The target is a predicted nucleotidyltransferase, or possibly one domain of it. Its binding site spans the N-terminal helix, a strand near the C-terminus and neighboring residues.

Target sequence: MSRIEQLNRELTRIVEVLIKEYQPEKIILFGSLATNQINEWSDIDLIVIKDTDKSFYERLEEVVKLAKPTIGTNIIVYIPKEIEEIKESMFYVEEILKKGKVIYERSKTMA

The binder is an antibody Fv with a heavy chain (HC) and a light chain (LC), starting from these sequences: VH: QVQLQESGPGLVKPSQTLSLTCSFSGFSGTYSYAEVGWIRQPSGKGLEWLAYINSVFPAVYNPSLKSRLTISKDTSKNQVSLKITSVTAADTAVYFCARTEHFAYAYWGQGTLVTVSS VL: DIQMTQSTSSLSASVGDRVTITCRASQRIDNDLAWYQQKPGKAVKLLIYYASRLQSGVPSRFSGSGSGTDYTLTISSLQQEDFATYFCQQWYSEIRTFGQGTKLEIK

In silico complex, binder last:
Amino acid sequence: MSRIEQLNRELTRIVEVLIKEYQPEKIILFGSLATNQINEWSDIDLIVIKDTDKSFYERLEEVVKLAKPTIGTNIIVYIPKEIEEIKESMFYVEEILKKGKVIYERSKTMA
Amino acid sequence: QVQLQESGPGLVKPSQTLSLTCSFSGFSGTYSYAEVGWIRQPSGKGLEWLAYINSVFPAVYNPSLKSRLTISKDTSKNQVSLKITSVTAADTAVYFCARTEHFAYAYWGQGTLVTVSS
Amino acid sequence: DIQMTQSTSSLSASVGDRVTITCRASQRIDNDLAWYQQKPGKAVKLLIYYASRLQSGVPSRFSGSGSGTDYTLTISSLQQEDFATYFCQQWYSEIRTFGQGTKLEIK
């Protein structure tokens, strides 16, 4: 099985698990997969946005326990408020806004 | 609910390009983690897988048809398109689009008949 | 390419019968196999995924089994609405392939 096939299977599995079990607001892919620079060393890099009262480390621990990655996977879990605080940062602008790919966004209920 | 609908020309002349469109509704974050595939069925025959595309990885094509197939997506319109160049009578079939869940094609359109005739 | 072979193209049965339909892959596919049902003029319907897992909304008289290269769809007590064509399909390879189909006809 090629590296691309391995990454496709694992990304799909992780995203389906997170949507079902964690129910995030949004999942954003970044890094080499988002920029189509896929090679043998590529990792899965995800931003997960979840409205929750849990701490940064508790969120990460919960998500990793659900996803159980089998390929190198880096997950950062932000709450919506934290996104507002970092949205002008170099990391967010360069890696998420410019290069990232929104791969899931929960349907919003109209207010 | 989740719905897929194929749209195509109905009739195409030999040597021309067949263009098909699959429209989606009812998906949150459409295409984001699932593949959309095209499958065809000539009258009285089995299912032949043609191609798939998803939001992250390069498209994959049936090797026997690869030189004639192009699959693309337009996320702003929630559409996936398939083009088949240089059609012959052998391309006469019902064409389905389908989307995966758990890697299996869980959602299918109703199909659209395309006839290649002079 | 991984070839999927359904050795029986057509099968006659009566309501109430236990029916089995087989599918053989040209190589090991690690249960990356689905079964589909198609009735004339109708959309294709997923029955079974991962070789043995029942899709939501599918009656429990349908079951799947097998491993490696050999897979089976079973209908434990055939109903009138089950007369259709059944296809297996693998996704172990990125090149997806279907079996040629088995038509289940009323006897």

Numbering is sequential along each chain. All structures and effects on binding are computed predictions, plausible but not measured. Each trial modifies the working design, the best-ranked variant up to that point.

Trial 1 puts glutamine in place of HC Ser55, which makes a backbone hydrogen bond with target Lys101, and glutamate in place of HC Val56, which rests against target Leu11 and Leu29. With these CDR-H2 substitutions, binding would probably be compromised. The variant has no reliable modelled position on the target. A charge beside the leucines may be costly, but the two effects cannot be separated.

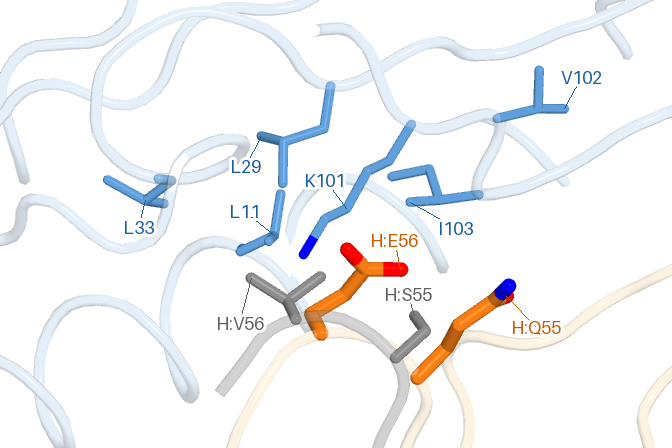
Glutamine in place of HC Ser55 and glutamate in place of HC Val56, with old side chains gray, new ones orange, and target residues including Leu11, Leu29 and Lys101 blue. In every panel, a dashed line is a polar contact in that particular model; the text goes by what most predictions agree on, which may be fewer bonds.

Trial 2 puts asparagine in place of HC Phe57, which lies against target Ile4, Leu7, Asn8, Leu11 and Ile38. It also puts lysine in place of LC Glu94, which touches the like-charged target Glu5 and makes a backbone hydrogen bond with it. The pair is expected to lower affinity. No dependable complex emerges; losing the ring's hydrophobic packing may outweigh any benefit of the charge reversal.

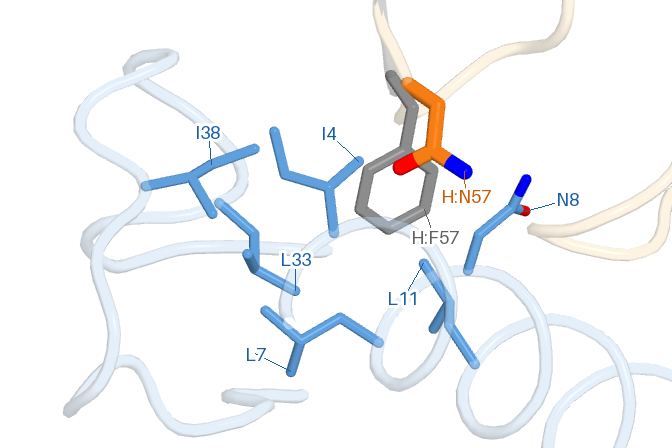
Asparagine in place of HC Phe57, overlaid on the earlier pose near target Ile4, Leu7, Leu11 and Ile38.

Trial 3 combines asparagine in place of HC Ser55 with proline in place of LC Glu94, positions with backbone hydrogen bonds to target Lys101 and Glu5, respectively. The predicted effect on binding is negative. The new contacts are uncertain. Proline restricts the backbone and lacks an amide hydrogen, which could disturb CDR-L3, although the asparagine may also contribute.

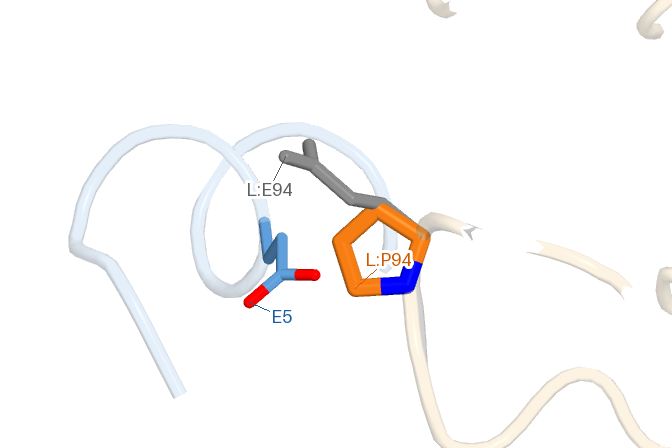
Proline in place of LC Glu94, overlaid on the earlier pose beside target Glu5.

Trial 4 puts glutamate in place of HC Ser55, the partner of target Lys101, and tyrosine in place of HC Phe57, which packs against the N-terminal helix. If both were made, binding would probably be weakened. The binder cannot be placed with confidence. Either a hydroxyl among nonpolar side chains or the added charge could be responsible.

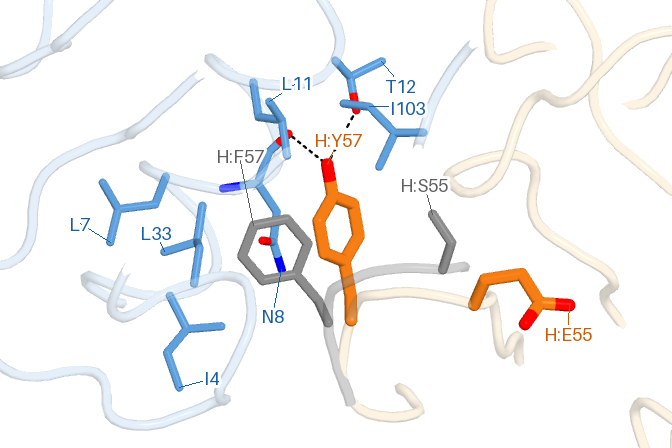
Glutamate in place of HC Ser55 and tyrosine in place of HC Phe57, with target Leu7, Asn8, Leu11 and Ile103.

Trial 5 tests asparagine in place of HC Ser28, which grazes target Tyr104, Arg106 and Ser107, and tyrosine in place of LC Glu94, the neighbor of target Glu5. These substitutions are expected to reduce affinity. The modelled arrangement is too uncertain for contacts to explain why.

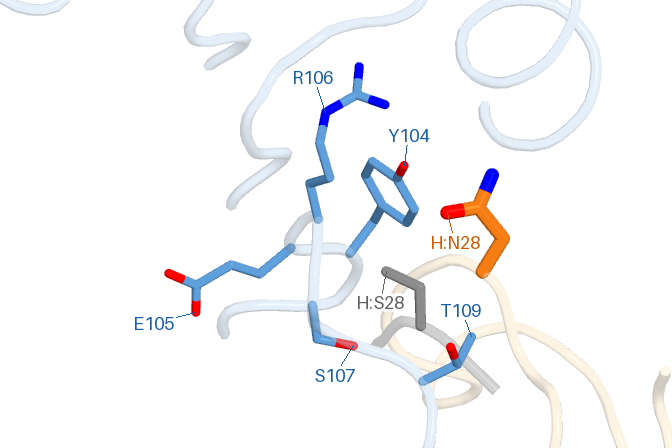
Asparagine in place of HC Ser28, near target Tyr104, Arg106 and Ser107.

Trial 6 puts glutamine in place of HC Gly29, which lightly contacts target Tyr104 and Glu105, and alanine in place of HC Ser32, which brushes target Val102 and Ile103. The computed effect on binding is negative. No reliable geometry is obtained. CDR-H1 may need glycine's flexibility or serine's hydroxyl to lie along the target strand.

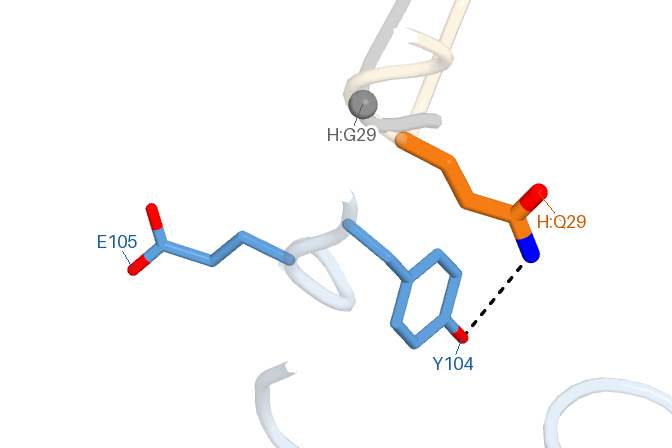
Glutamine in place of HC Gly29, beside target Tyr104 and Glu105.

Trial 7 makes a single substitution, valine in place of HC Ser32, at the edge of target Val102 and Ile103. With this change, binding would probably be impaired. The binder's placement is again unresolved. Valine, like alanine, lacks a hydroxyl, which suggests that a small polar residue suits this position despite its hydrophobic neighbors.

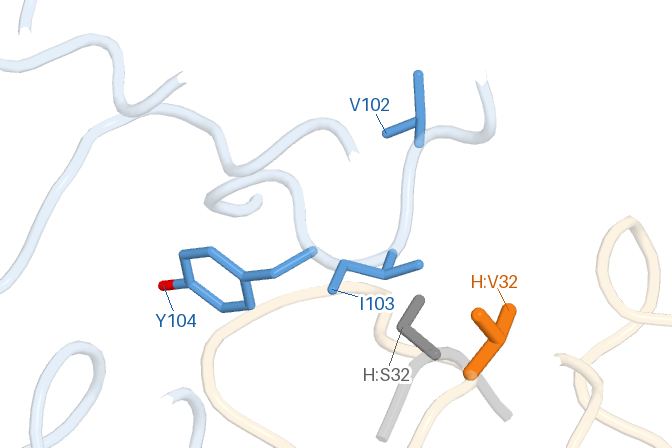
Valine in place of HC Ser32, with target Val102, Ile103 and Tyr104.

Trial 8, still on the starting design, puts aspartate in place of LC Glu94, which packs against target Glu5 and makes a backbone hydrogen bond with it. The substitution is expected to raise affinity. Aspartate keeps those contacts, and the like charges remain close. Elsewhere, HC Ser28 gains a backbone-to-backbone hydrogen bond with target Ser107, and HC Tyr52 a hydrogen bond to target Asn8. The shorter side chain may let the whole binder settle more favorably. LC Asp94 enters the working design.

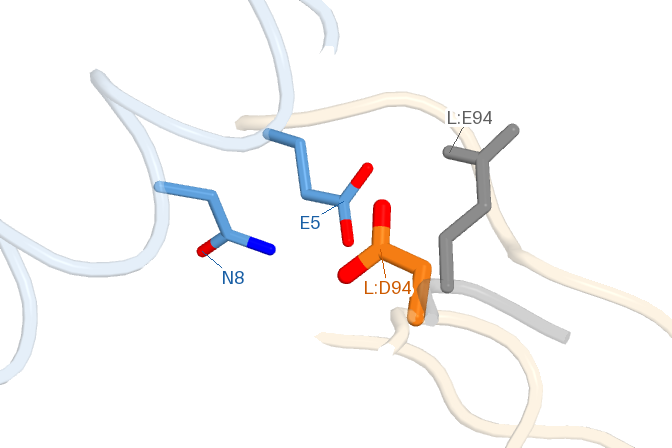
Aspartate in place of LC Glu94, with target Glu5 and Asn8.

Trial 9 puts leucine in place of HC Tyr33 and serine in place of HC His102. In the working design, the tyrosine hydrogen-bonds to target Asn8 and Thr12 and packs against Leu11, Thr12 and Ile103, while the histidine makes a backbone hydrogen bond with target Glu16. The predicted effect on binding is positive. Leucine sits against target Leu11, Val15 and Ile103, and serine retains the backbone bond. HC Ser28 loses its bond to target Ser107, and HC Val56 its packing. An aliphatic side chain may better suit the nonpolar surface between helix and strand, but neither substitution is isolated. Both are carried forward.

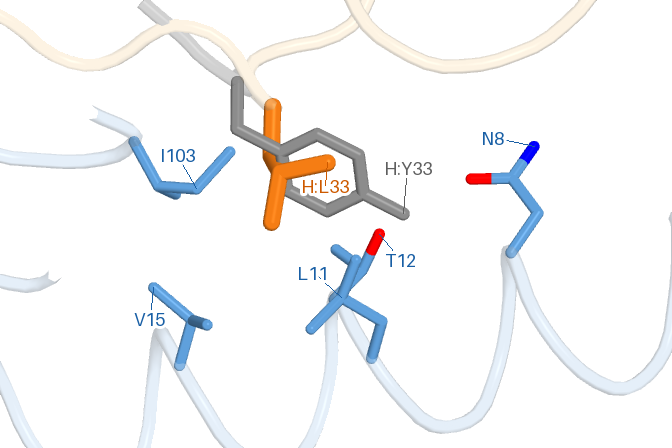
Leucine in place of HC Tyr33, among target Asn8, Leu11, Thr12, Val15 and Ile103.

Trial 10 puts aspartate in place of LC Tyr92, which makes a backbone hydrogen bond with target Arg9, and lysine in place of LC Ser93, which skims target Glu5. If these were made, binding would probably be about the same. Both new residues only graze target Glu5 and Arg9, and the bond is lost. HC Phe57 gains packing against target Ile38, while LC Arg96 approaches the like-charged target Arg9. Gains and losses may cancel, and the working design is unchanged.

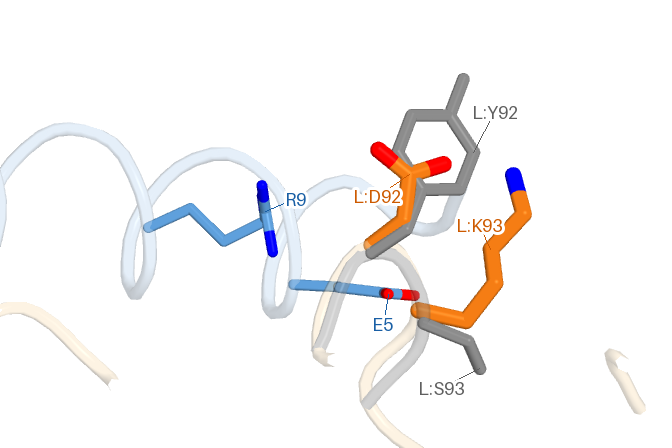
Aspartate in place of LC Tyr92 and lysine in place of LC Ser93, near target Glu5 and Arg9.

Trial 11 pairs histidine in place of HC Ser102 with aspartate in place of LC Tyr92, positions with backbone hydrogen bonds to target Glu16 and Arg9, respectively. The pair is expected to lower affinity. Histidine still bonds to target Glu16, but aspartate makes only marginal contact. Despite added packing elsewhere, HC Tyr31 stops packing against target Val15 and Glu16, and HC Tyr52 loses its bond to target Asn8. Comparison with trial 10 suggests that serine suits HC position 102 better, unless LC Lys93 offsets a cost of the aspartate in that trial.

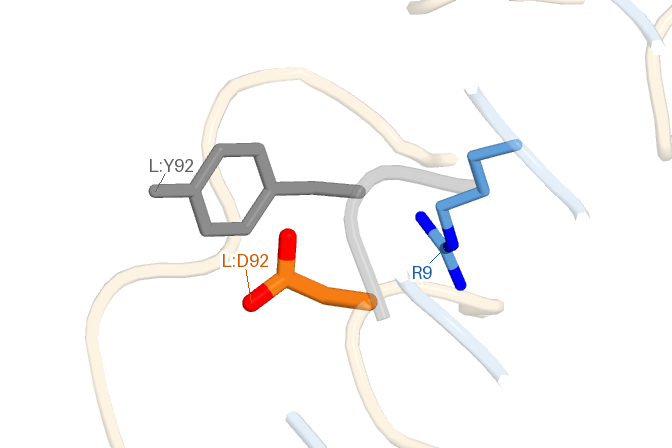
Aspartate in place of LC Tyr92, beside target Arg9.

Trial 12 puts lysine in place of HC Ser102, the partner of target Glu16, and glutamine in place of LC Asp32, which forms a salt bridge with target Arg9. The computed effect on binding is strongly negative. Lysine keeps the backbone bond but lies near target Lys20, and glutamine reduces the salt bridge to a hydrogen bond. Added repulsion, lost attraction or both probably outweigh the packing gained elsewhere.

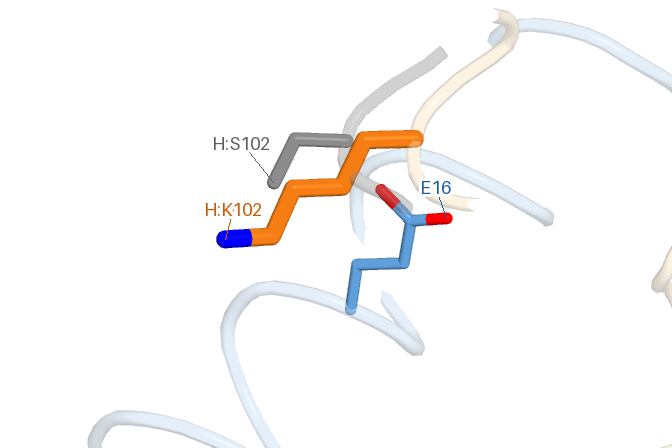
Lysine in place of HC Ser102, beside target Glu16.

Trial 13 puts phenylalanine in place of HC Tyr31, which lies against target Val15, Glu16, Ile19 and Tyr104 and hydrogen-bonds to Glu16. It also puts tyrosine in place of HC Leu33, which contacts target Leu11, Val15 and Ile103. With both, binding would probably be severely compromised. Phenylalanine retains only target Tyr104, and the new tyrosine lacks the packing against target Leu11, although CDR-H2 gains contacts. The missing hydroxyl may normally anchor the HC Tyr31 ring, but the reversal at HC position 33 could share the cost.

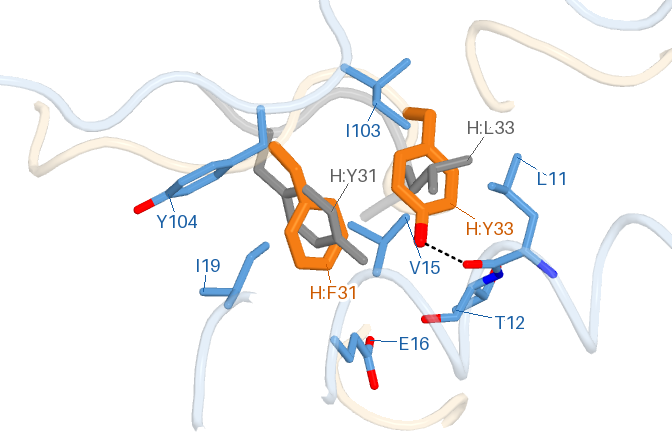
Phenylalanine in place of HC Tyr31 and tyrosine in place of HC Leu33, with target Leu11, Val15, Glu16 and Tyr104.

Trial 14 tests only tryptophan in place of HC Tyr31, which spans target Val15, Glu16, Ile19 and Tyr104. The substitution is expected to reduce affinity. Tryptophan holds no consistent contact with the target, and extra packing by HC Val56 and Phe57 does not compensate. Tyrosine's size and hydroxyl appear to fit this site in a way the bulkier indole does not.

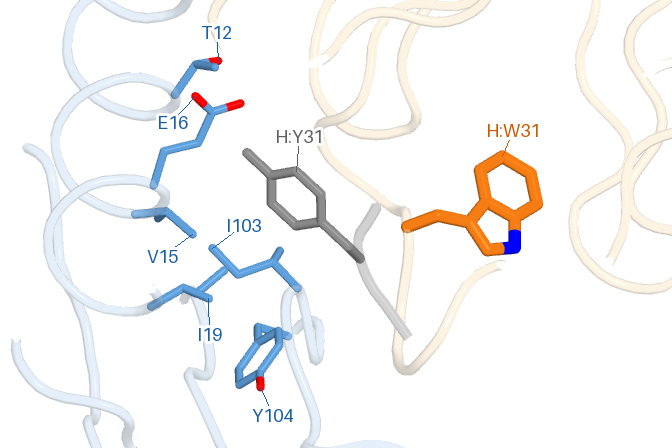
Tryptophan in place of HC Tyr31, near target Val15, Glu16, Ile19 and Tyr104.

Trial 15 puts proline in place of HC Ser28, which just reaches target Ser107, and phenylalanine in place of HC Thr30, whose backbone hydrogen-bonds to that of target Glu105. The predicted effect on binding is positive. Phenylalanine keeps that bond and packs against target Val102, Ile103 and Tyr104, while proline remains peripheral. HC Val56 gains contact with target Leu29, and HC Phe57 with target Leu33 and Ile38, though LC Tyr92 loses its bond to target Arg9. The ring may bury more of the strand and proline may stiffen the loop, but their shares are unknown. Both join the working design.

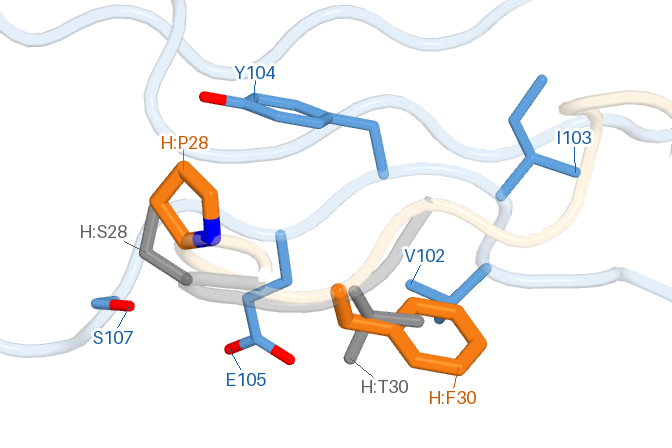
Proline in place of HC Ser28 and phenylalanine in place of HC Thr30, along target Val102 to Glu105 and Ser107.

Trial 16 puts lysine in place of HC Tyr31, which contacts target Val15, Glu16, Ile19 and Tyr104, and leucine in place of HC Phe57, which contacts target Leu7, Asn8, Leu11, Leu33 and Ile38. If both were made, binding would probably be much weaker. The prediction yields no trustworthy complex. Removing both rings plausibly costs too much packing, even though lysine could in principle pair with target Glu16.

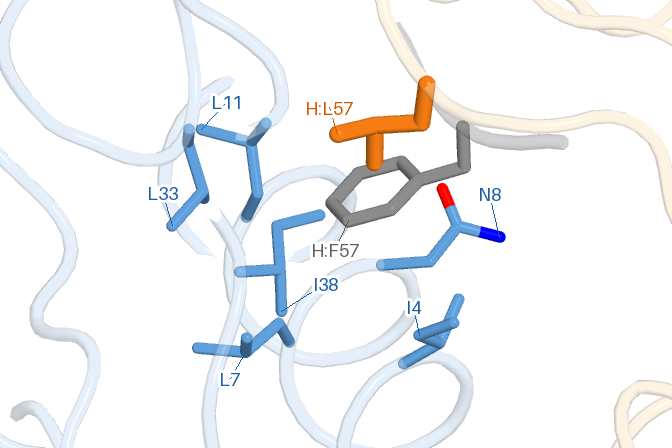
Leucine in place of HC Phe57, among target Leu7, Asn8, Leu11, Leu33 and Ile38.

Trial 17 puts leucine in place of both HC Val56, which touches target Leu29, and HC Phe103, which covers target Arg9, Thr12 and Arg13. The pair is expected to lower affinity sharply. HC Leu56 keeps its contact, but HC Leu103 no longer reaches target Arg9, which LC Tyr92 now engages. HC Phe30, Ser55 and Phe57 lose contacts with target Tyr104, Lys101 and Leu33, respectively. Extra bulk in CDR-H2 or the missing CDR-H3 ring may shift the heavy chain.

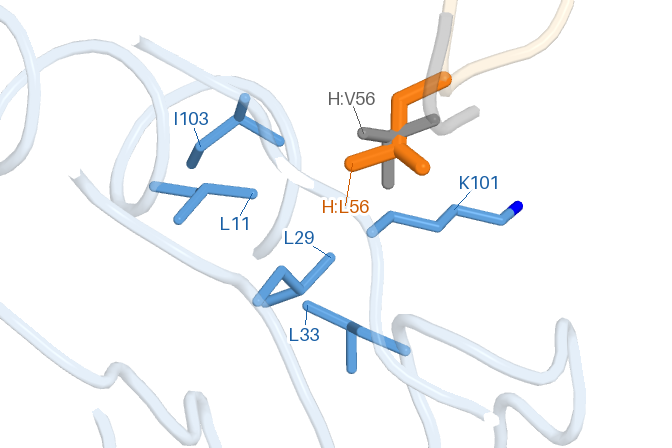
Leucine in place of HC Val56, with target Leu11, Leu29, Leu33 and Lys101.

Trial 18 puts histidine in place of HC Tyr52 and tyrosine in place of HC Asn54, both of which hydrogen-bond to target Asn8. The computed effect on binding is strongly negative. New contacts cannot be assigned reliably. Both replacements can form hydrogen bonds, so their reach or shape may be the problem.

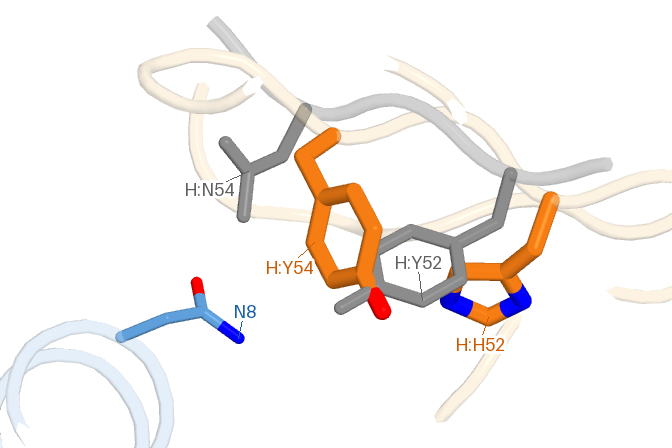
Histidine in place of HC Tyr52 and tyrosine in place of HC Asn54, around target Asn8.

The best design overall is that of trial 15, which carries HC Pro28, Phe30, Leu33 and Ser102 together with LC Asp94. Its interface is modelled with confidence, and it is predicted to bind far better than the start.

Final sequences: VH: QVQLQESGPGLVKPSQTLSLTCSFSGFPGFYSLAEVGWIRQPSGKGLEWLAYINSVFPAVYNPSLKSRLTISKDTSKNQVSLKITSVTAADTAVYFCARTESFAYAYWGQGTLVTVSS VL: DIQMTQSTSSLSASVGDRVTITCRASQRIDNDLAWYQQKPGKAVKLLIYYASRLQSGVPSRFSGSGSGTDYTLTISSLQQEDFATYFCQQWYSDIRTFGQGTKLEIK

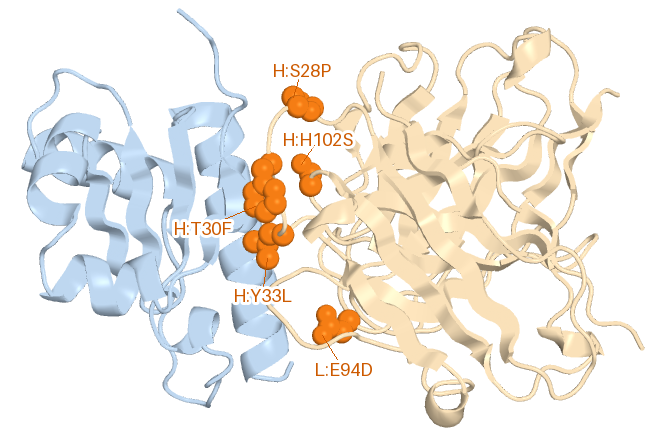
The final complex, with the target pale blue, the binder pale orange and side chains that differ from the start as orange spheres.

The predictions favor a binder whose CDR-H1 engages both the target strand and the helix. HC Gly29, Phe30 and Ser32 make backbone hydrogen bonds with target Ser107, Glu105 and Ile103, respectively, and the preferred loop combines these with HC Pro28. HC Tyr31 supplies a ring and a hydrogen bond to target Glu16, and aliphatic HC Leu33 covers target Leu11, Thr12 and Val15. In CDR-H2, compact HC Val56 and aromatic HC Phe57 suit the leucine-rich patch, while polar HC Tyr52 and Asn54 hold target Asn8. Target Arg9 is met by the ring of HC Phe103, the negative charge of LC Asp32 and a backbone hydrogen bond with LC Trp91. Short side chains are favored at HC Ser102 and LC Asp94, the latter despite a nearby like charge.

Single substitutions argue against tryptophan at HC position 31 and valine at HC position 32. Less specifically, the predictions for paired substitutions disfavor charge in the hydrophobic patch, a positive charge near target Lys20, loss of the salt bridge to target Arg9, and replacement of the partners of target Asn8 or of the rings at HC positions 31, 57 and 103.